Scientist: The target is a GTP-binding protein from Oceanispirochaeta crateris.

Target sequence: MGPLLKKKICLLGSFGVGKTSLIRQYVSHVYSEEYISTIGVHISKKELILPSGTELSLLIWDLEGQDEIHDFSKNYLKGMSAYFLVADGTRAETLMTAQNLYQSLAGEYSDIPSILILNKNDLSEKWQLDESQYSDFIQDGIEVIQTSAKTGDGVEAGFLSLAEKVTGL

Starting nanobody, numbered sequentially: QVQLQESGGGLVQAGGSLRLSCAASGTLSSNNLMGWYRQAPGKERELVAGIFRNGITKYADSVKSRFTISRDNAKNTVYLQMNSLKPEDTAVYYCAAFDMSLDLRLYWGQGTQVTVSS

This is the structural model for those sequences.
Amino acid sequence: MGPLLKKKICLLGSFGVGKTSLIRQYVSHVYSEEYISTIGVHISKKELILPSGTELSLLIWDLEGQDEIHDFSKNYLKGMSAYFLVADGTRAETLMTAQNLYQSLAGEYSDIPSILILNKNDLSEKWQLDESQYSDFIQDGIEVIQTSAKTGDGVEAGFLSLAEKVTGL
Amino acid sequence: QVQLQESGGGLVQAGGSLRLSCAASGTLSSNNLMGWYRQAPGKERELVAGIFRNGITKYADSVKSRFTISRDNAKNTVYLQMNSLKPEDTAVYYCAAFDMSLDLRLYWGQGTQVTVSS
């Protein structure tokens, strides 16, 4: 296959978990933000070549401040091929928010891949999570990846894993 | 290529009403958001209202009870009914269309002046 694939992915999670920082660690450029941010979304593009040789363009949608999916934000999810659920590993309530967001999407988006990101693993002494708190994700077959947007740990691997899931290669 | 044509602007006394229209020529994908922004002299362009094809709307707080956005999907036309106009509503009003397909495109009209006299 020679053509460049384009895939839309979304990042979901409560305010302050580091979604924007994860994206900036992964991409150099943000697609137009002045007028689009007034409607509650930031978009970035990343072009990459998968290990299979497949050329892929990711459209990365950052839906700011998502404690729940309201009707307006649902329109931004249309056409997504995959999503990240992002939690802050130093704040257990952000995992509960990620669980609620996952459940609200389960009916409509059950057939598309998702990954749980546990961010801020550079703050190991403040880490509040153990596996029992996200075992439901594991039982559903959801990959769980620890990251740090500060150090870059796990960030590229997480995006690559999701990208491979959306291409099925 | 999509082009946006605004109409309906003009001069009106405070407390009056205007109805703006914006017709899109060309093809927008089914996943689009149309709406209105405004820019008063010396100020930044700000969102007034937006509407998706499925009728879900968003309004700026300053206009929420006074303005109503609607759209006719068959004509690719969006309307802004502006009631109880105030001098602070004076601005150039721009139609916008955001095509949220994988190619992403943001289109702007040339703007129409709305002037509200006291």
């Amino acid at each position: 296959m020679g053509p460049l694939l384009k895939k839309k992915i979304c990042l979901l999670g409560s305010f302050g978990v580091g979604k924007t920082s994860l994206i900036r660690q992964y991409v150099s450029h943000v697609y137009s933000e002045e007028y689009i941010s007034t409607i509650g979304v930031h978009i970035s593009k990343k072009e990459l070549i998968l290990p299979s040789g497949t050329e892929l363009s990711l459209l990365i949608w950052d839906l700011e401040g998502q404690d729940e999916i309201h009707d307006f934000s649902k329109n931004y999810l249309k056409g997504m091929s995959a999503y990240f659920l992002v939690a802050d590993g130093t704040r257990a309530e952000t995992l509960m928010t990620a669980q609620n967001l996952y459940q609200s999407l389960a009916g409509e988006y059950s057939d598309i891949p998702s990954i749980l990101i546990l961010n801020k693993n550079d703050l190991s002494e403040k880490w509040q999570l153990d596996e029992s708190q996200y075992s439901d994700f594991i039982q559903d077959g959801i990959e769980v990846i620890q990251t740090s947007a500060k150090t870059g740990d796990g960030v590229e691997a997480g995006f690559l894993s999701l990208a491979e899931k959306v291409t099925g290669l | 290529q999509v082009q946006l044509q605004e109409s309906g602007g003009g001069l009106v006394q405070a407390g009056g009403s205007l109805r703006l229209s914006c017709a899109a020529s060309g093809t927008l994908s089914s996943n689009n958001l149309m709406g209105w922004y405004r820019q008063a002299p010396g100020k930044e362009r700000e969102l007034v209202a937006g509407i998706f094809r499925n009728g879900i709307t968003k309004y700026a707080d300053s206009v929420k009870s006074r303005f109503t956005i609607s759209r006719d999907n068959a004509k690719n036309t969006v309307y802004l009914q502006m009631n109880s106009l105030k001098p602070e509503d004076t601005a150039v009003y721009y139609c916008a269309a955001f095509d949220m397909s994988l190619d992403l495109r943001l289109y702007w009209g040339q703007g129409t002046q709305v002037t509200v006299s006291s």

Colleague: Nothing here is measured; the structures and outcomes all come from computational prediction.

Scientist: Step one is I56L, F98M and L102T. Binder I56 touches target D71 and F72, binder F98 target I36, I43 and W61, and binder L102 target K6, K8 and L59. Is this predicted to be beneficial?

Colleague: No, highly detrimental. No reliable pose emerges, so the contacts cannot explain why.

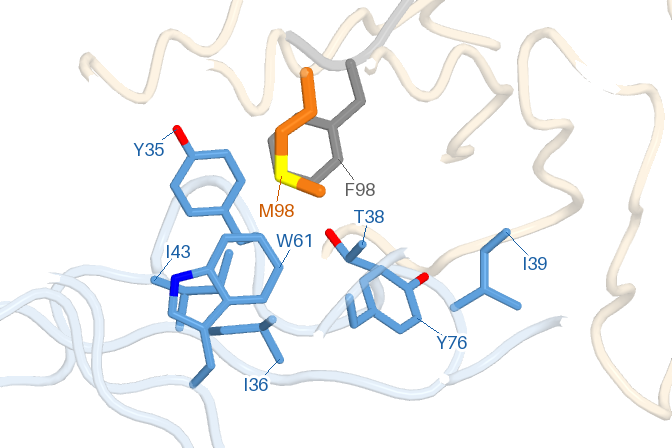
F98M near target I36, I43 and W61, with the old side chain gray, the new one orange and target residues blue. Each close-up shows one of several predicted models, with close polar atoms joined by dashes; the text follows the consensus of the predictions, so the two can differ.

Scientist: Back to the start, with L33M, F98I and L102Y. Binder L33, in CDR1, rests on target I39. Help or hindrance?

Colleague: A large predicted hindrance. Binder I98 shifts to target T38 and I39, M33 only grazes those two, and binder Y102 retains just target K6. Lost hydrophobic packing may be the cost.

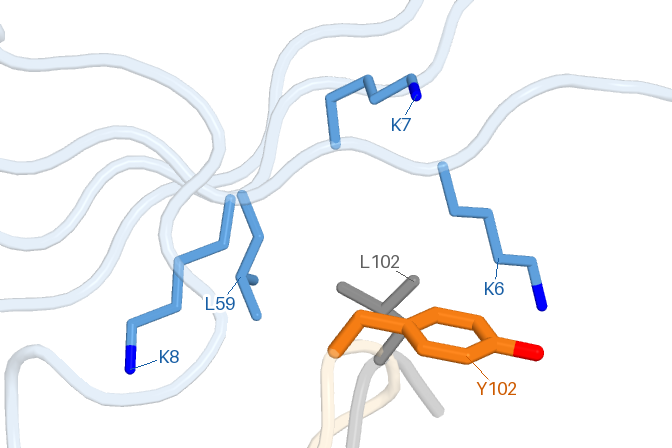
L102Y near target K6, K8 and L59.

Scientist: Take L102D and D103N in CDR3, where D103 forms a salt bridge with target K6. Would the modelled grip be firmer?

Colleague: No, less firm. Both new residues merely brush target K6. The added acid apparently cannot replace the lost packing and bridge.

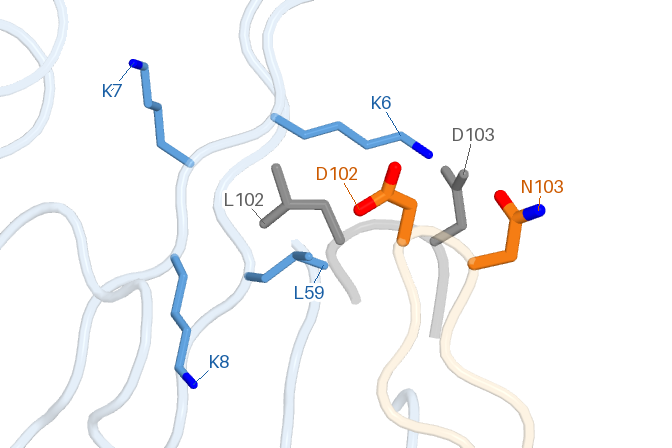
L102D and D103N near target K6 and L59.

Scientist: What about N31D, F52Y and D103W? Binder N31 grazes target N75 and K78, while F52, in CDR2, lies against target F72, N75 and Y76. Is binding favoured?

Colleague: Strongly disfavoured, in the prediction. Without a dependable pose, the cause stays open.

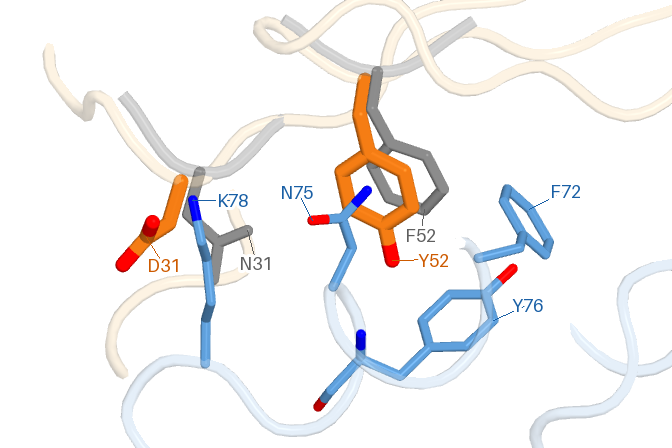
F52Y and N31D near target F72, N75, Y76 and K78.

Scientist: Consider L33I, N54K and K58E. Binder N54 hydrogen-bonds to target N75, and binder K58 leans on target F72. More or less stable?

Colleague: Much less stable, as modelled. Binder I33 and K54 make only faint contact, and E58 makes no lasting one. Loosening around the target's F72–Y76 helix probably contributes.

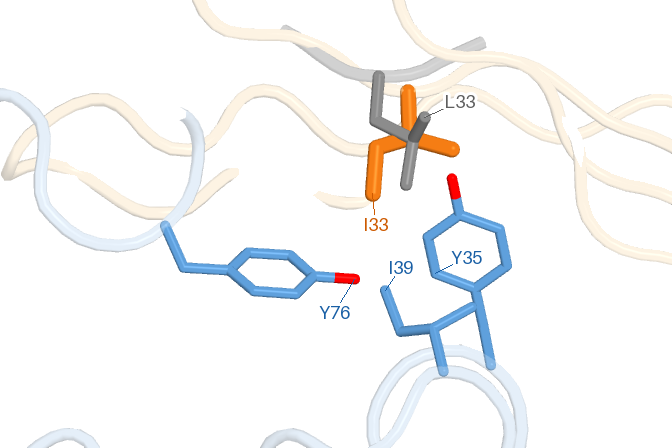
L33I near target Y35, I39 and Y76.

Scientist: Next, I56S and L104T. Binder I56 meets target D71 and F72; L104, in CDR3, touches target Y31, I43 and L59, with a backbone hydrogen bond to Y31. Beneficial?

Colleague: Yes, a predicted benefit, and both edits enter the working design. Binder S56 still meets target F72, while binder T104 only skims target I43, L59 and W61. These thinner contacts don't explain the gain.

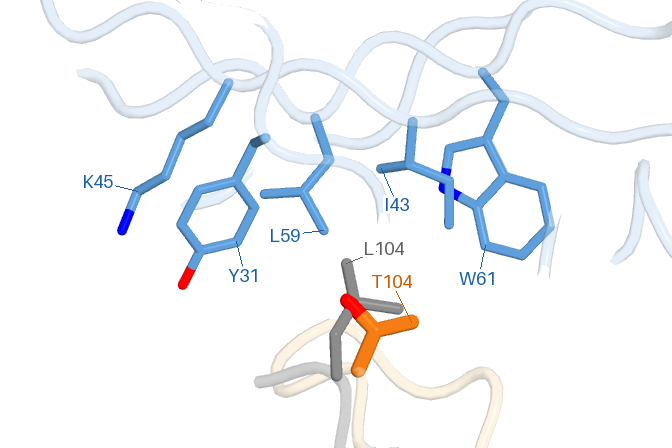
L104T near target Y31, I43, L59 and W61.

Scientist: On that background, try L33I and F98Y. Binder L33 now touches target I39 and F72, and binder F98 target I36, I39 and W61. Your verdict?

Colleague: A major predicted hindrance, with no trustworthy pose. This greasy surface may be particular about side-chain shape.

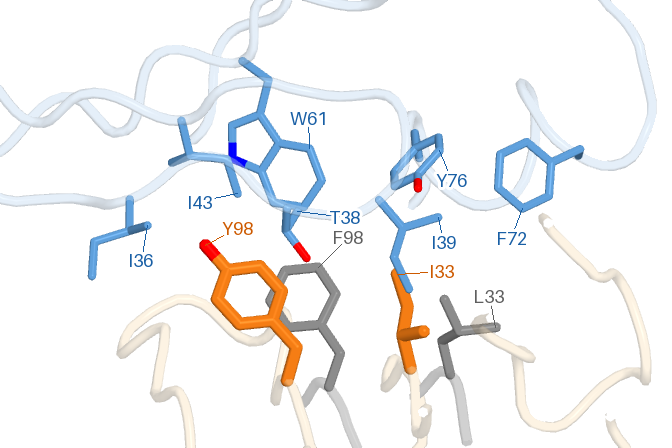
F98Y and L33I near target I36, I39, W61 and F72.

Scientist: Now N31L, N54R and D103E. Those binder positions contact target K78, N75 and K6, respectively. A firmer hold?

Colleague: Far less firm, by prediction. Binder L31 has no stable partner, and E103 loses the salt bridge despite keeping its charge. Binder R54 approaches target K78, suggesting repulsion.

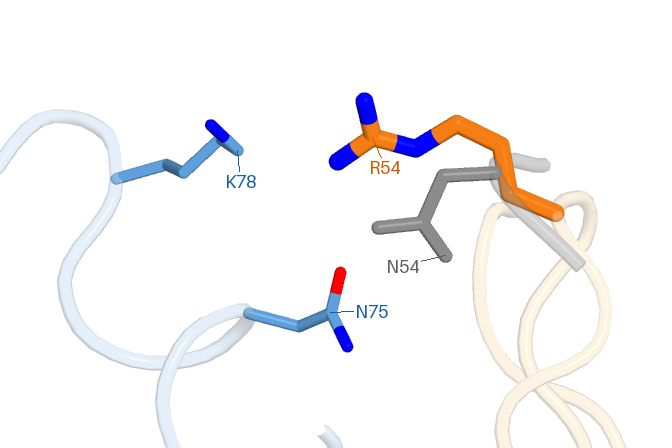
N54R near target N75 and K78.

Scientist: L33Y, F52Y and L106E alter two of the binder's contacts with target F72, plus a CDR3 leucine that grazes target E33 and Y35. Do they favour binding?

Colleague: They are predicted to disfavour it heavily. No credible pose remains to show why.

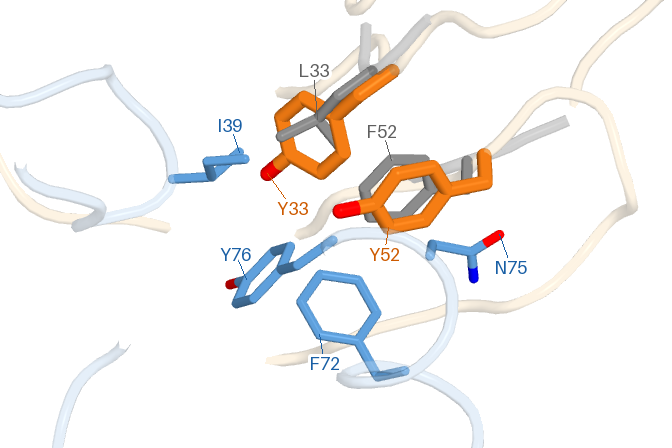
F52Y and L33Y near target I39, F72, N75 and Y76.

Scientist: Suppose only N54R and L106E go in, replacing the hydrogen bond to target N75 and that lightly touching leucine. How stable is the complex?

Colleague: Much less stable in the model. Binder R54 lies against target K78, and binder E106 brushes target E34 and Y35. Like charges meeting at both sites could explain it.

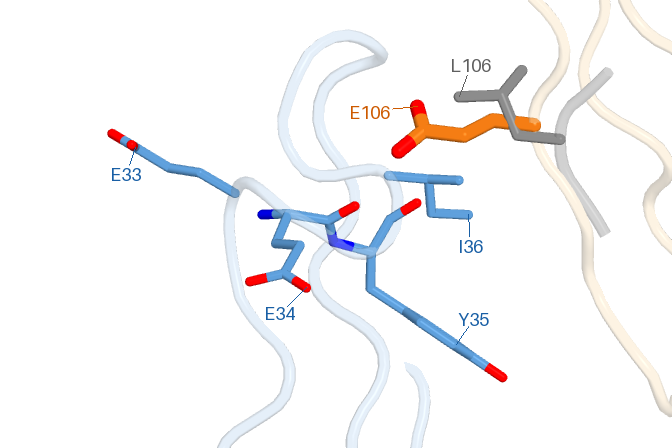
L106E near target E33, E34 and Y35.

Scientist: F52Y, L102G and D103H change the binder's ring beside target F72, its leucine on target K6 and K8, and its salt bridge. Any benefit?

Colleague: No, a severe predicted detriment, with the pose unresolved. Glycine leaves no side chain to pack, which may contribute.

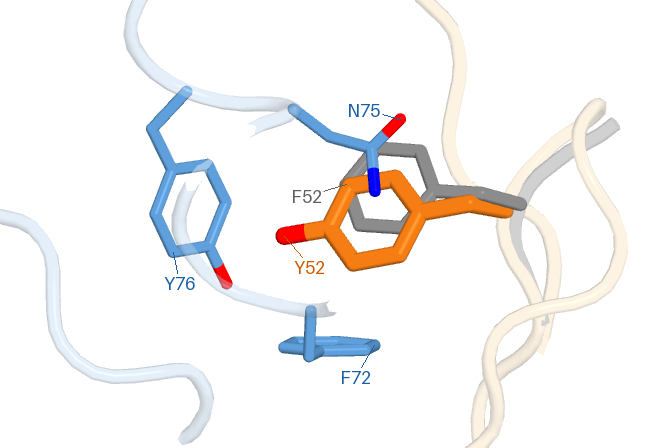
F52Y overlaid on the working design's pose, near target F72, N75 and Y76.

Scientist: L33A, F52L and K58R all replace residues touching target F72. Help, hindrance or neither?

Colleague: A large computed hindrance. No placement is convincing, so I can only suspect that too much packing changes around one ring.

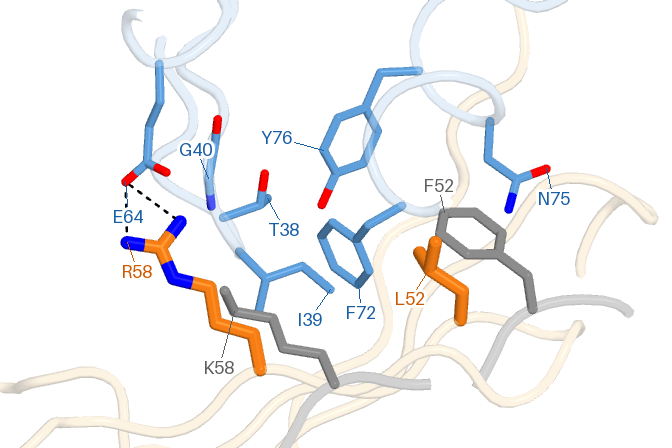
K58R and F52L near target I39, E64, F72 and Y76.

Scientist: Pair L33Y with L106V, where the old leucines rest on target I39 and F72 and graze target E33 and Y35. Firmer?

Colleague: No, predicted to be far looser. Binder Y33 keeps both partners, and binder V106 packs against target Y35. However, the binder's framework Y37 loses its hold on target Y35 and bonds differently to target T38. The contacts give no clear explanation.

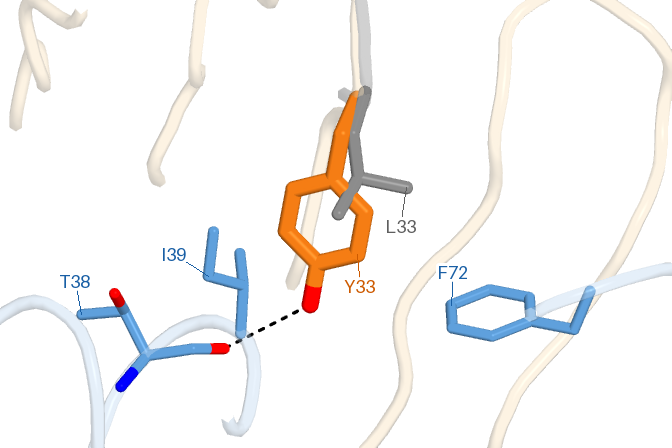
L33Y near target T38, I39 and F72.

Scientist: Take F52G, N54D and L102F. Binder F52 covers target F72, N75 and Y76, binder N54 bonds to target N75, and binder L102 touches target K6 and K8. Favourable?

Colleague: Yes, they favour predicted binding, and all three join the working design. Binder F102 spreads across target strand residues K6, K7, K45, S57, L58 and L59. Binder G52 and D54 make only light contact, while binder L33 moves onto target N75 and Y76. The ring's broad packing against leucines and lysine stems may help, as may an acid near target K78, but no edit is isolated.

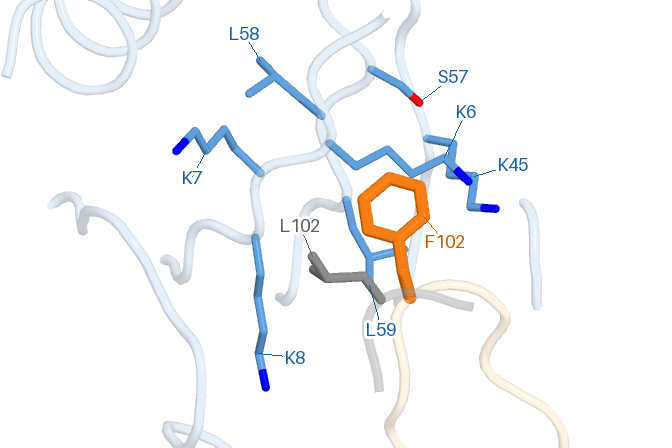
L102F near target K6, K7, K45, S57, L58 and L59.

Scientist: Then I51H, T57L and L106R. Binder I51 and T57 skim target F72. Binder L106 now nestles against target E34, Y35, T38 and I39, with a backbone bond to Y35. More or less stable?

Colleague: Far less stable, as computed, with no reliable pose. Arginine may suit that largely nonpolar site poorly, though either CDR2 edit could be responsible.

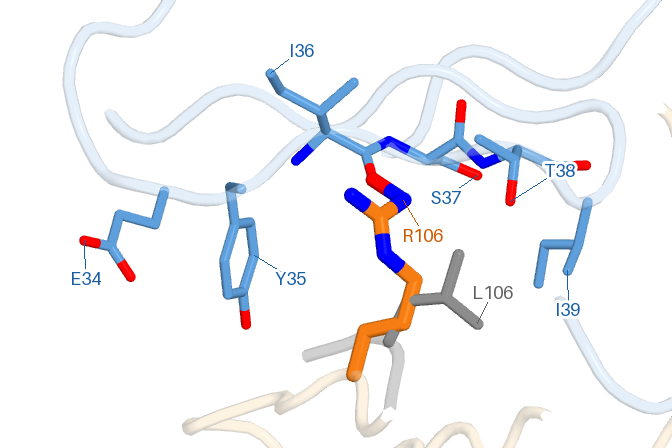
L106R near target E34, Y35, T38 and I39.

Scientist: Consider S30D, G50L and R105K. Binder S30 has no lasting contact, binder G50 grazes target F72, and binder R105 brushes target Y35. Beneficial?

Colleague: Yes, the prediction improves, and the working design takes all three. Binder L50 packs against target F72, while D30 remains unengaged. Binder K105 and D99 gain backbone hydrogen bonds with target Y35 as binder L106 loses its own, and binder T104 bonds to target S32. Filling space beside the ring and reseating CDR3 could both contribute.

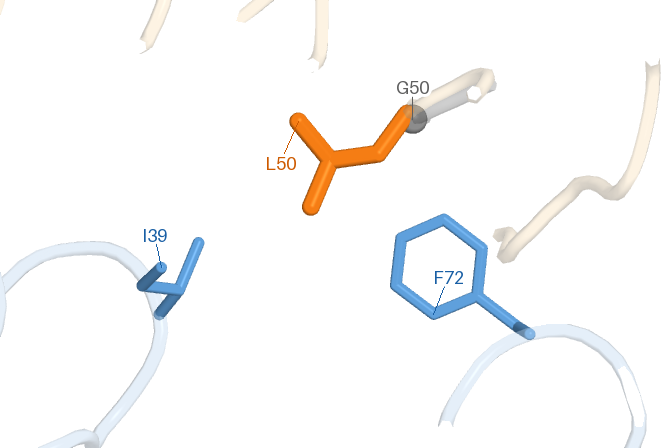
G50L near target I39 and F72.

Scientist: Which design is best overall?

Colleague: That one, carrying S30D, G50L, F52G, N54D, I56S, L102F, L104T and R105K. Its predicted binding is far better than the start's, with a confidently modelled interface.

Final sequence: QVQLQESGGGLVQAGGSLRLSCAASGTLSDNNLMGWYRQAPGKERELVALIGRDGSTKYADSVKSRFTISRDNAKNTVYLQMNSLKPEDTAVYYCAAFDMSFDTKLYWGQGTQVTVSS

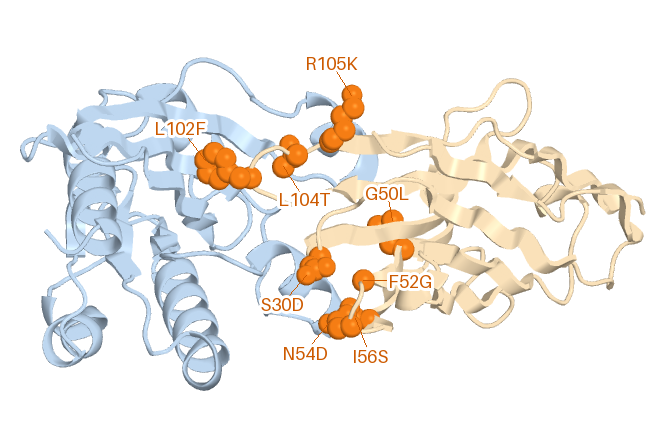
The whole final complex, with the target pale blue, the binder pale orange and side chains differing from the start as orange spheres.

Scientist: What does this target want from a binder?

Colleague: The predictions favour covering three patches. Around target F72 and N75, use leucines at binder 33 and 50, K58, and small residues at 52 and 56. On the target strands, use phenylalanine at binder 102, with D103 bridging to target K45 and M100 against target W61 and Y76. Along target E34 to I39, keep binder F98, L106, Y37 and W108 for packing, supported by CDR3 backbone hydrogen bonds.

The predictions argue against a positive charge at binder 54, near target K78, and against tyrosine at 52 or 102. Every variant replacing binder L33, K58, F98, D103 or L106 also fares worse. All these edits come in groups, so the preferences for individual positions remain inferences.